# Substitutions in a nanobody against an HPt domain-containing protein

The target was an HPt domain-containing protein from Eubacteriales.

Target sequence: MSRITDELSKYGCDMNTTLERFLGDEDFYEKCLIEMLGDSSFRELGEALEQKNVKAAFESAHTLKGLAANMGLDSMLDIVVELVEPLRNGMIDGLSPTYERLIAEKKTYDNIVNG

Starting nanobody, numbered sequentially along the chain: ELQLVESGGGLVQAGGSLTVSCAASGFTDGITIMGWSRQAPGKERELVAAIFFSSIIHYADTVKGRFTISRDNAKNTLYLQMNSLKPEDTAMYYCAAEVLRIRAGRLIPVLYWGQGTQVTVSG

Predicted complex (target, then binder):
Amino acid sequence: MSRITDELSKYGCDMNTTLERFLGDEDFYEKCLIEMLGDSSFRELGEALEQKNVKAAFESAHTLKGLAANMGLDSMLDIVVELVEPLRNGMIDGLSPTYERLIAEKKTYDNIVNG
Amino acid sequence: ELQLVESGGGLVQAGGSLTVSCAASGFTDGITIMGWSRQAPGKERELVAAIFFSSIIHYADTVKGRFTISRDNAKNTLYLQMNSLKPEDTAMYYCAAEVLRIRAGRLIPVLYWGQGTQVTVSG
């Protein structure tokens, strides 16, 4: 396994299962991970929460949910689900602390990639 | 559910060209990864080329510059154009596709494989 894959495994990601979905290729996975961590939905979600725009917040959170699931980032997926479910029901108040946790978790993965 | 059918394999001389195709049918909404892997006798299956979300293209080092992957989204068909073929490219070529599915309220990535198409490079 590469350094990034080893560090993700140590952080708790199921990298064996995840890499199977990337056809067993760590370079392909890592290329996709870097692109995902740069996805504009992280910023757009924050903007939508500030604006109280439930539709835009839900769309951004739903996109991040799919990306986190694809990349096997289980801790991030768990946090995003906490955002998606209230937003699906039109509830947007009080989500800023959860968004801050999401951004902190993204930073952890950014550090693993850049490390 | 999702079905993948490869075609276009065959026997070709070293230095020649061949295109293999993979037609996706059934539940094709939400395909996120499509790609080609190959397996030579006695070897592990290995990635040849893949597309993530129709934007990120990746090739194995052994095929870079010789193979081109492409996808026709309207036809749900994946192609692999293979040029400058070598005997080492002889393998069963498998199409794969990943779909994000909802199972019991959860979003789960599911990987599907085709039956494969044989490419044999002589000489």
């Amino acid at each position: 396994m590469s350094r990034i894959t080893d560090e993700l495994s140590k952080y708790g990601c199921d990298m064996n299962t995840t890499l199977e979905r990337f056809l067993g290729d760590e370079d392909f996975y890592e290329k996709c991970l870097i692109e995902m961590l740069g996805d504009s939905s992280f910023r757009e979600l924050g903007e939508a929460l500030e604006q109280k725009n439930v539709k835009a917040a839900f769309e951004s959170a739903h996109t991040l949910k799919g990306l986190a699931a694809n990349m096997g980032l289980d801790s991030m997926l768990d946090i995003v689900v906490e955002l998606v479910e209230p937003l699906r029901n039109g509830m947007i108040d009080g989500l800023s602390p959860t968004y801050e946790r999401l951004i902190a978790e993204k930073k952890t993965y950014d550090n693993i990639v850049n490390g | 559910e999702l079905q993948l059918v490869e075609s276009g394999g065959g026997l070709v001389q070293a230095g020649g060209s061949l295109t293999v195709s993979c037609a996706a049918s059934g539940f094709t909404d939400g395909i996120t990864i499509m790609g080609w892997s190959r397996q030579a006798p006695g070897k592990e299956r290995e990635l040849v080329a893949a597309i993530f979300f129709s934007s990120i293209i990746h090739y194995a080092d052994t095929v870079k510059g010789r193979f081109t992957i492409s996808r026709d989204n309207a036809k749900n068909t994946l192609y692999l154009q293979m040029n400058s073929l070598k005997p080492e490219d002889t393998a069963m070529y498998y199409c794969a596709a990943e779909v994000l599915r909802i199972r019991a309220g959860r979003l789960i990535p599911v990987l599907y494989w085709g039956q494969g198409t044989q490419v044999t490079v002589s000489g």

Every structure and outcome here was computed, and none was confirmed by experiment.

## The CDR3 and CDR2 loops

The first mutant was R103I, in the binder's CDR3, where Arg103 had no stable contact with the target. Per the model, it probably enhanced recognition greatly, and it became the running best. Ile103 made no stable contact either, but binder Phe53 now reached target Asn70, and binder Leu107 reached target Ala69. The benefit may have come indirectly, through the way the loop settled.

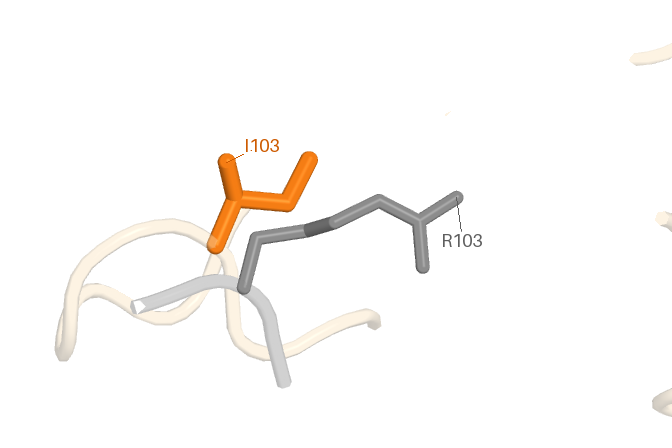
R103I, with the old side chain gray and the new one orange; target residues, otherwise blue, are too distant to appear. Each close-up shows one of several predicted models, with close polar atoms joined by dashes; only those that persist from model to model count as bonds in the text.

Next came F53G, which removed a CDR2 ring that lay against target Leu67 and Asn70. Predicted binding rose, and this substitution was carried forward too. Gly53 had no lasting contact, while binder Leu100 gained one with target Asn70. Perhaps losing the ring, or freeing the backbone, let the neighboring loops fit more closely.

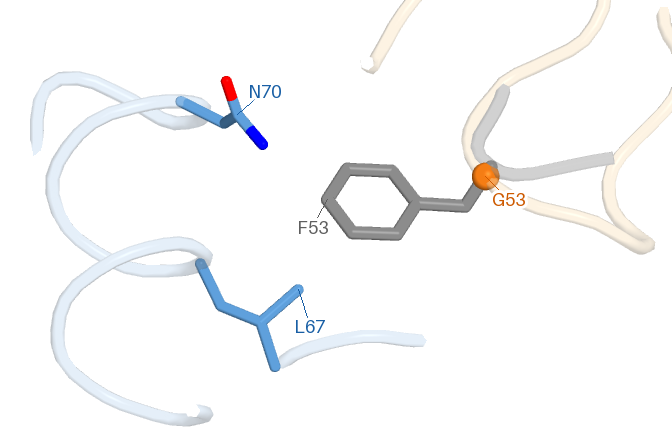
F53G beside target Leu67 and Asn70.

One position along, S54E put a negative charge in place of a serine with no regular partner on the target. Modelled binding was on par with that of the running best, so Ser54 stayed. The glutamate found no partner either, and presumably remained in solvent.

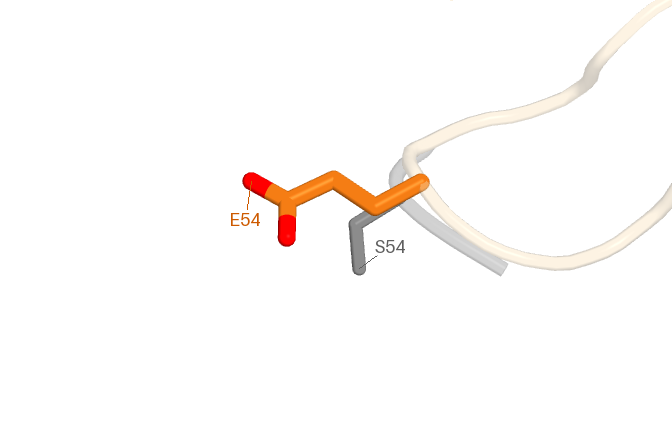
S54E, with no target residue near enough to draw.

## Around target Arg21, Phe22 and Phe28

In CDR1, I33V shortened an isoleucine that rested on target Phe22 and Phe28. The prediction was weakened binding relative to the running best. Val33 still touched both rings, but with one carbon fewer it probably filled the space less snugly.

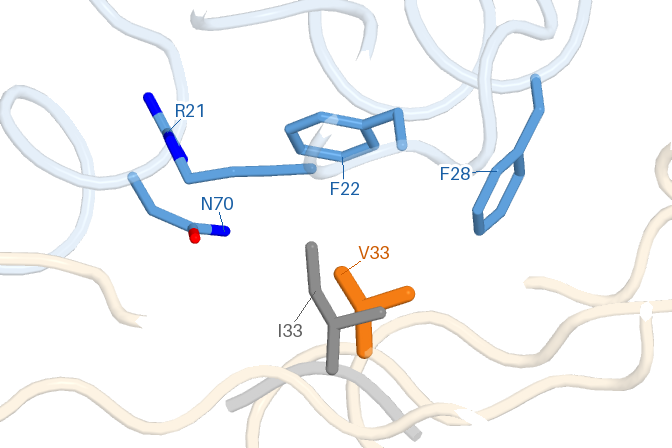
I33V among target Arg21, Phe22, Phe28 and Asn70.

L111N placed a small amide in CDR3, where leucine had leaned against target Arg21. Predicted engagement of the target waned sharply. The mutant could not be placed reliably, so there were no new contacts to interpret. Arginine has a hydrocarbon stem beneath its charged tip, and leucine may have suited that surface better.

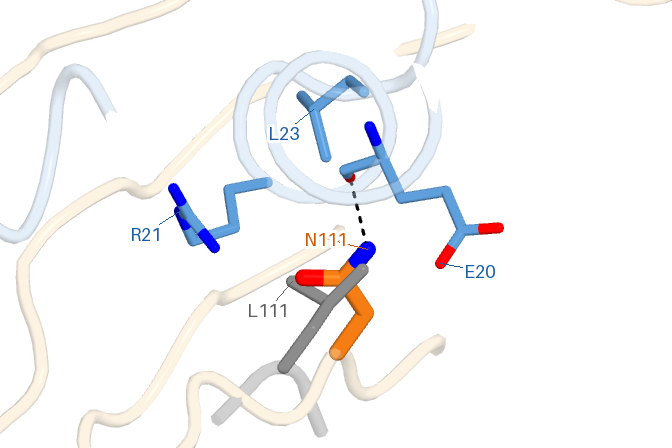
L111N near target Glu20, Arg21 and Leu23.

E98Q neutralized a CDR3 glutamate that lay along target Arg21 and formed a salt bridge with it. According to the model, this probably left recognition intact, and the running best did not change. Gln98 kept the packing and hydrogen-bonded to target Arg21 and Asn70, which may have compensated for the lost charge pair.

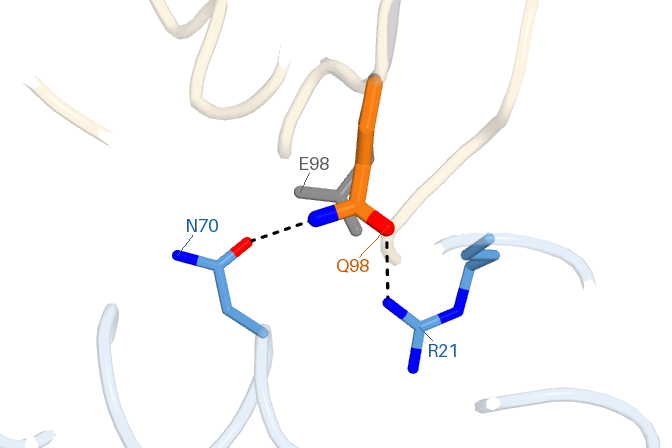
E98Q with target Arg21 and Asn70.

Back in CDR1, I33D exchanged the isoleucine on target Phe22 and Phe28 for an aspartate. Computed binding dropped steeply, and no dependable pose emerged. Burying a carboxylate against aromatic rings strips it of water without supplying a partner. Together with the valine result, this suggested that the site wanted both bulk and nonpolar character.

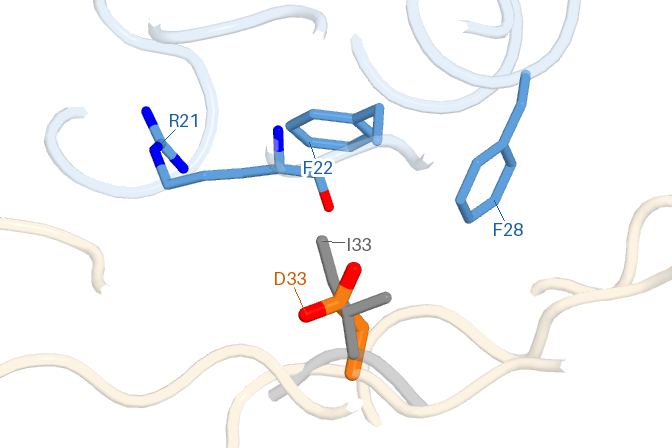
I33D laid onto the earlier design's pose, with target Arg21, Phe22 and Phe28.

L111D also introduced an aspartate, here replacing the leucine against target Arg21. Predicted binding was far worse than that of the running best, and the binder's placement was uncertain. An opposite charge near the arginine apparently could not stand in for the leucine's packing.

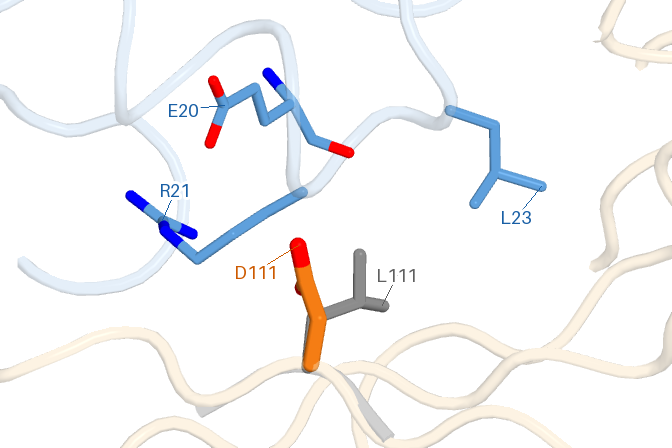
L111D laid onto the earlier design's pose, with target Glu20, Arg21 and Leu23.

## CDR2 and the target's aromatic patch

F52H changed a CDR2 phenylalanine nestled among target Phe22, Phe28, Cys32 and Asn70. The model called binding greatly weakened and gave no trustworthy arrangement of the complex. Histidine is still a flat ring, but it is smaller and more polar, probably a poor match for this largely hydrophobic patch.

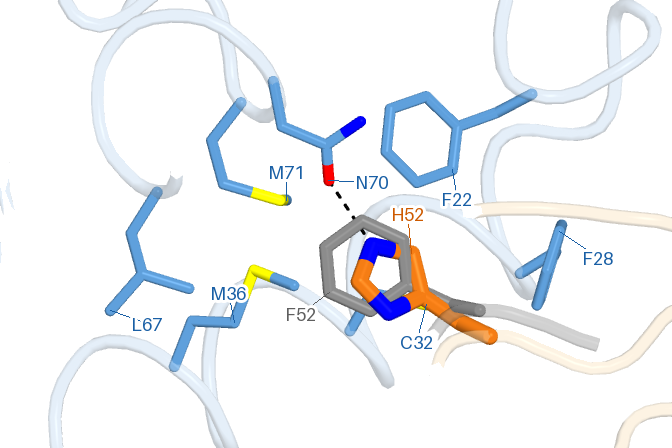
F52H among target Phe22, Phe28, Cys32, Met36, Leu67, Asn70 and Met71.

Next door, I51E put a charge in place of an isoleucine that only grazed target Phe28. Predicted engagement persisted about unchanged, and the substitution was not kept. Glu51 grazed the same ring. Neighboring side chains along a strand point opposite ways, so this one may have faced away from the patch.

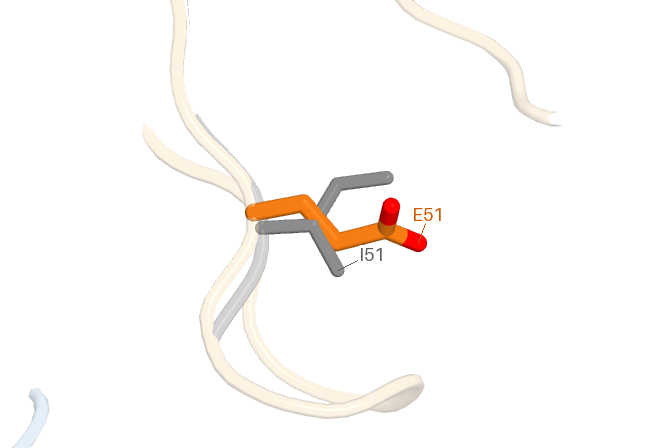
I51E, with no target residue within drawing range.

F52V swapped the ring contacting target Phe22, Phe28, Cys32 and Asn70 for a short, branched side chain. Per the model, it probably impaired recognition severely, and the pose was unresolved. Being nonpolar seemed insufficient here, just as being a ring had. Phenylalanine likely worked by combining size with hydrophobicity.

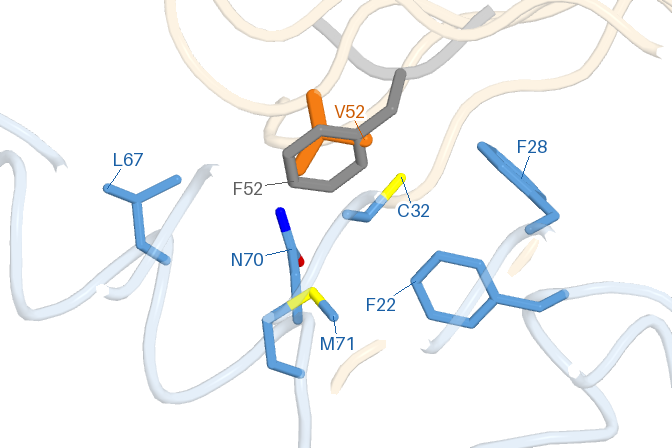
F52V among target Phe22, Phe28, Cys32, Leu67, Asn70 and Met71.

## The loops around target Arg21 and Asn70

L111Q replaced the leucine on target Arg21 with a longer, polar side chain. Binding fell a long way in the prediction. Gln111 still lay against that arginine and hydrogen-bonded to its backbone, but the whole binder shifted. Binder Ile33 left target Phe22 and Phe28 for Asn70, and binder Leu47 lost target Asp25 while gaining Phe22. The new hydrogen bond probably could not repay the disrupted packing.

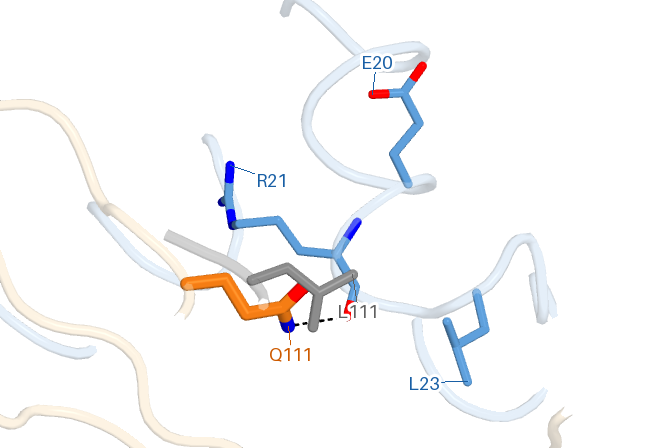
L111Q beside target Glu20, Arg21 and Leu23.

I51V trimmed the CDR2 isoleucine that brushed target Phe28. Computed binding was level with that of the running best, which kept Ile51. Valine made the same marginal contact, and, as with glutamate, the interface seemed to ask little of this side chain.

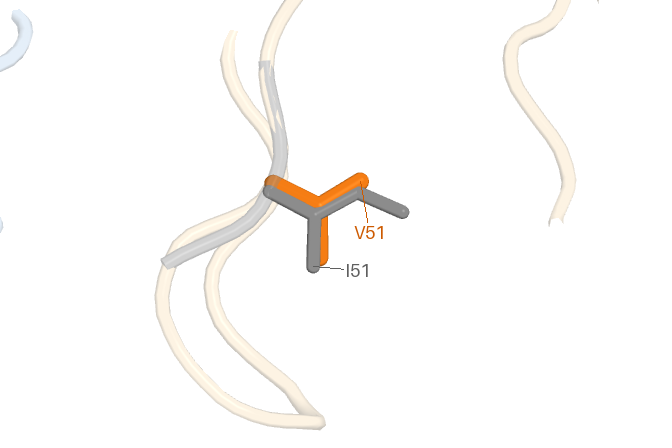
I51V, with no target residue close enough to show.

T32L altered a CDR1 threonine that both touched and hydrogen-bonded to target Asn70. The predicted verdict was much weaker binding. Leu32 still touched the asparagine but offered no hydrogen bond, and binder Phe52 and Leu100 lost their contacts with it. At target Lys31, a hydrogen bond from binder His58 replaced one from the Ile57 backbone. A small hydroxyl-bearing residue may have helped organize this area.

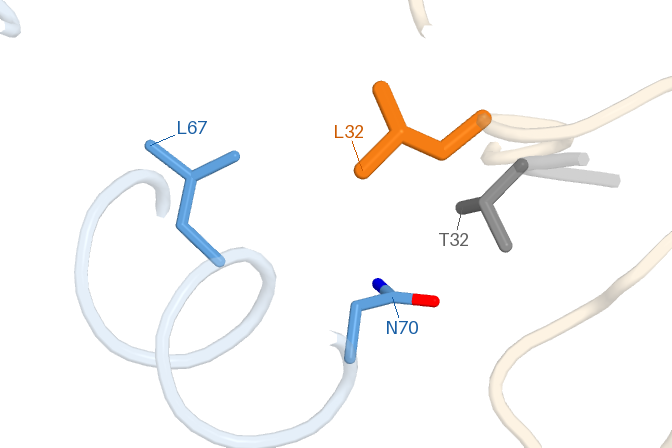
T32L with target Leu67 and Asn70.

L111V put a shorter hydrocarbon in place of the leucine against target Arg21. Modelled engagement waned markedly. Val111 only skimmed target Glu20 and Leu23, and no longer rested on Arg21. Taken with the polar mutants, this suggested a need for leucine's reach as well as its hydrophobicity.

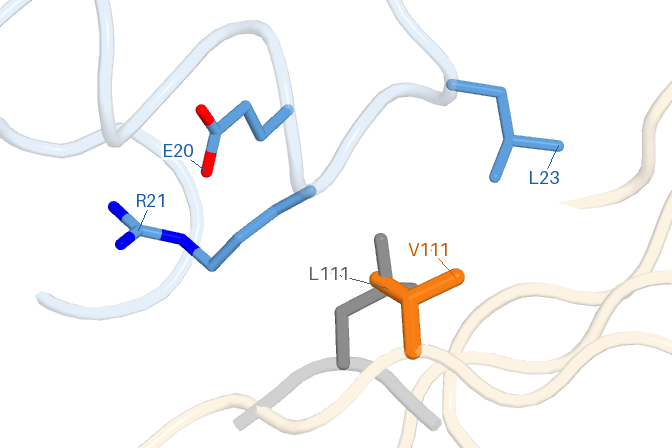
L111V near target Glu20, Arg21 and Leu23.

T32I kept threonine's branching but removed the hydroxyl from the residue that hydrogen-bonded to target Asn70. The model indicated that recognition was probably badly impaired, and it settled on no reliable pose. As with leucine, the cause could have been the missing hydrogen bond, the extra bulk, or both.

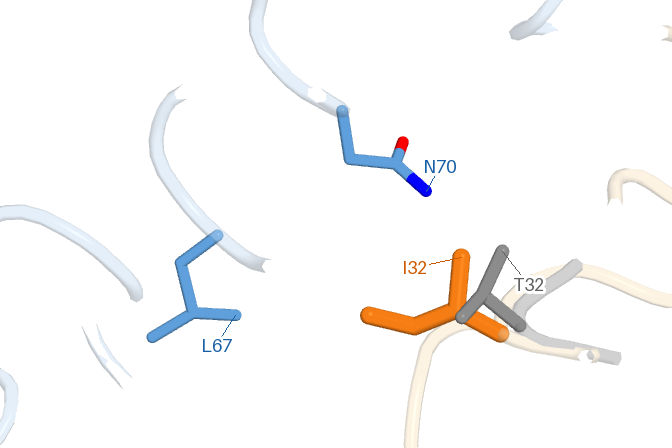
T32I beside target Leu67 and Asn70.

P109M put a long, flexible side chain in place of a CDR3 proline that sat against target Arg21 and Ala69. Expected binding was far below that of the running best. Met109 kept both partners, yet the binder moved: its Ile33 lost target Phe22 and Phe28, and its Arg45 reached target Leu23. Proline's compact, rigid ring may have held CDR3 in a shape that suited the rest of the interface.

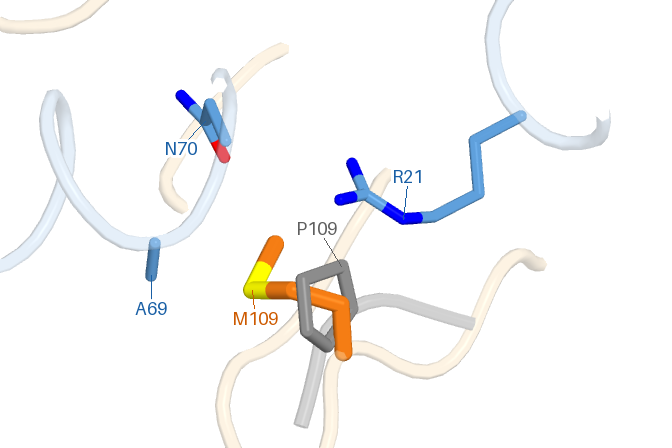
P109M with target Arg21, Ala69 and Asn70.

E98T replaced the glutamate salt-bridged to target Arg21 with a short, neutral residue. The model called binding improved, and this mutant became the running best. Thr98 lay against the arginine without a salt bridge, while binder Ile33 gained contact with it and binder Leu111 reached target Glu20. Since glutamine had made little difference, the gain probably owed more to threonine's compact shape than to neutrality alone.

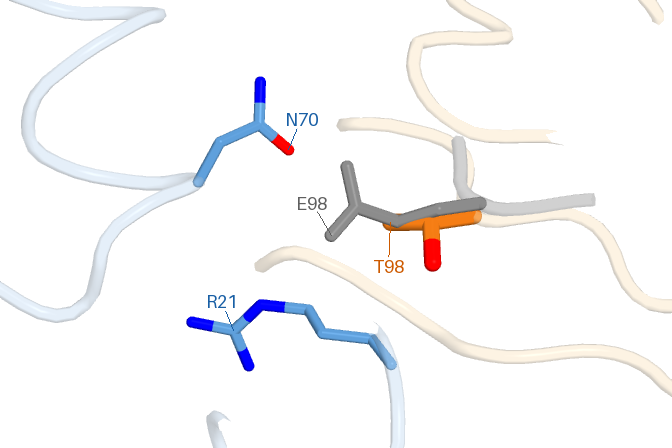
E98T beside target Arg21 and Asn70.

## The edge at target Asp25 and Asp27

H58W enlarged a CDR2 histidine that hydrogen-bonded to target Asp25 and rested on Asp27 and Phe28. Predicted engagement waned, so His58 stayed. Trp58 touched target Asp25, Phe28 and Lys31 and hydrogen-bonded to Asp27. Although CDR3 also gained contacts, binder Ile33 lost target Arg21, Ile56 lost Cys32, and the Ile57 backbone lost its hydrogen bond to Lys31. The larger ring may have nudged CDR2 out of place.

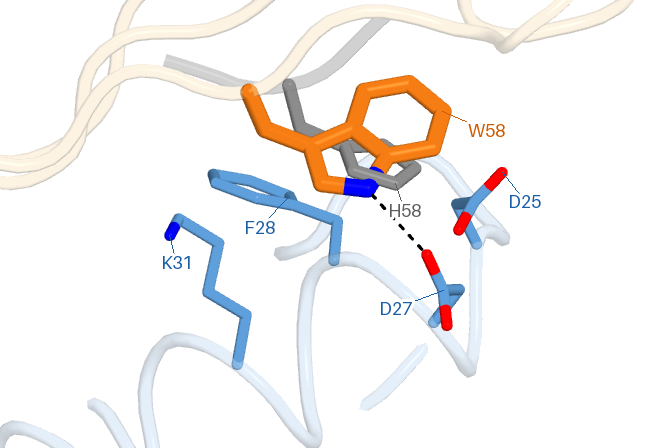
H58W among target Asp25, Asp27, Phe28 and Lys31.

## The interface as a whole

The best design overall was R103I+F53G+E98T. Its interface was modelled with confidence, and it was predicted to bind far better than the starting nanobody.

Final sequence: ELQLVESGGGLVQAGGSLTVSCAASGFTDGITIMGWSRQAPGKERELVAAIFGSSIIHYADTVKGRFTISRDNAKNTLYLQMNSLKPEDTAMYYCAATVLRIIAGRLIPVLYWGQGTQVTVSG

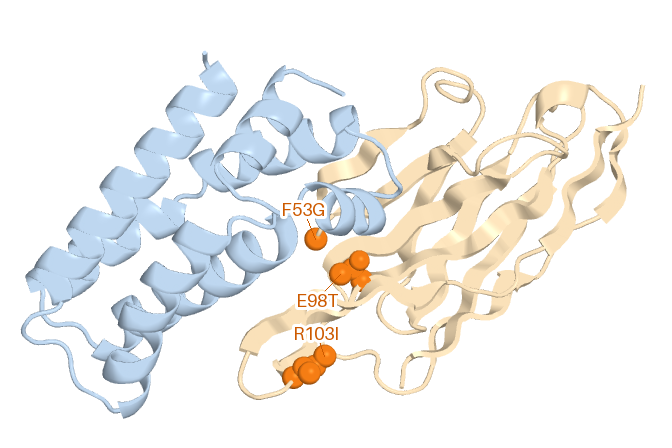
The final complex, with the target pale blue, the binder pale orange and the side chains changed by R103I+F53G+E98T as orange spheres.

So what did this target want? The predictions favored substantial hydrophobic side chains on target Phe22 and Phe28, supplied by binder Ile33 and Phe52. Around target Arg21 they favored close packing, from a compact Thr98, a rigid Pro109 and a nonpolar Leu111 with enough reach; the salt bridge there was dispensable. They also preferred modestly sized hydrogen-bonding residues at two sites, binder Thr32 for target Asn70 and binder His58 for target Asp25.

Binder Leu47 and Trp113 covered target Leu23, and binder Arg106 paired with target Asp78, though none was tested by substitution. Away from direct contact, the predictions favored Gly53 and Ile103 in the binder and tolerated the changes tried at positions 51 and 54.

They argued against smaller or more polar residues at binder positions 33, 52 and 111, bulkier hydrocarbons at 32, methionine at 109 and tryptophan at 58. A new hydrogen bond was a poor bargain when it came with the loss of established packing.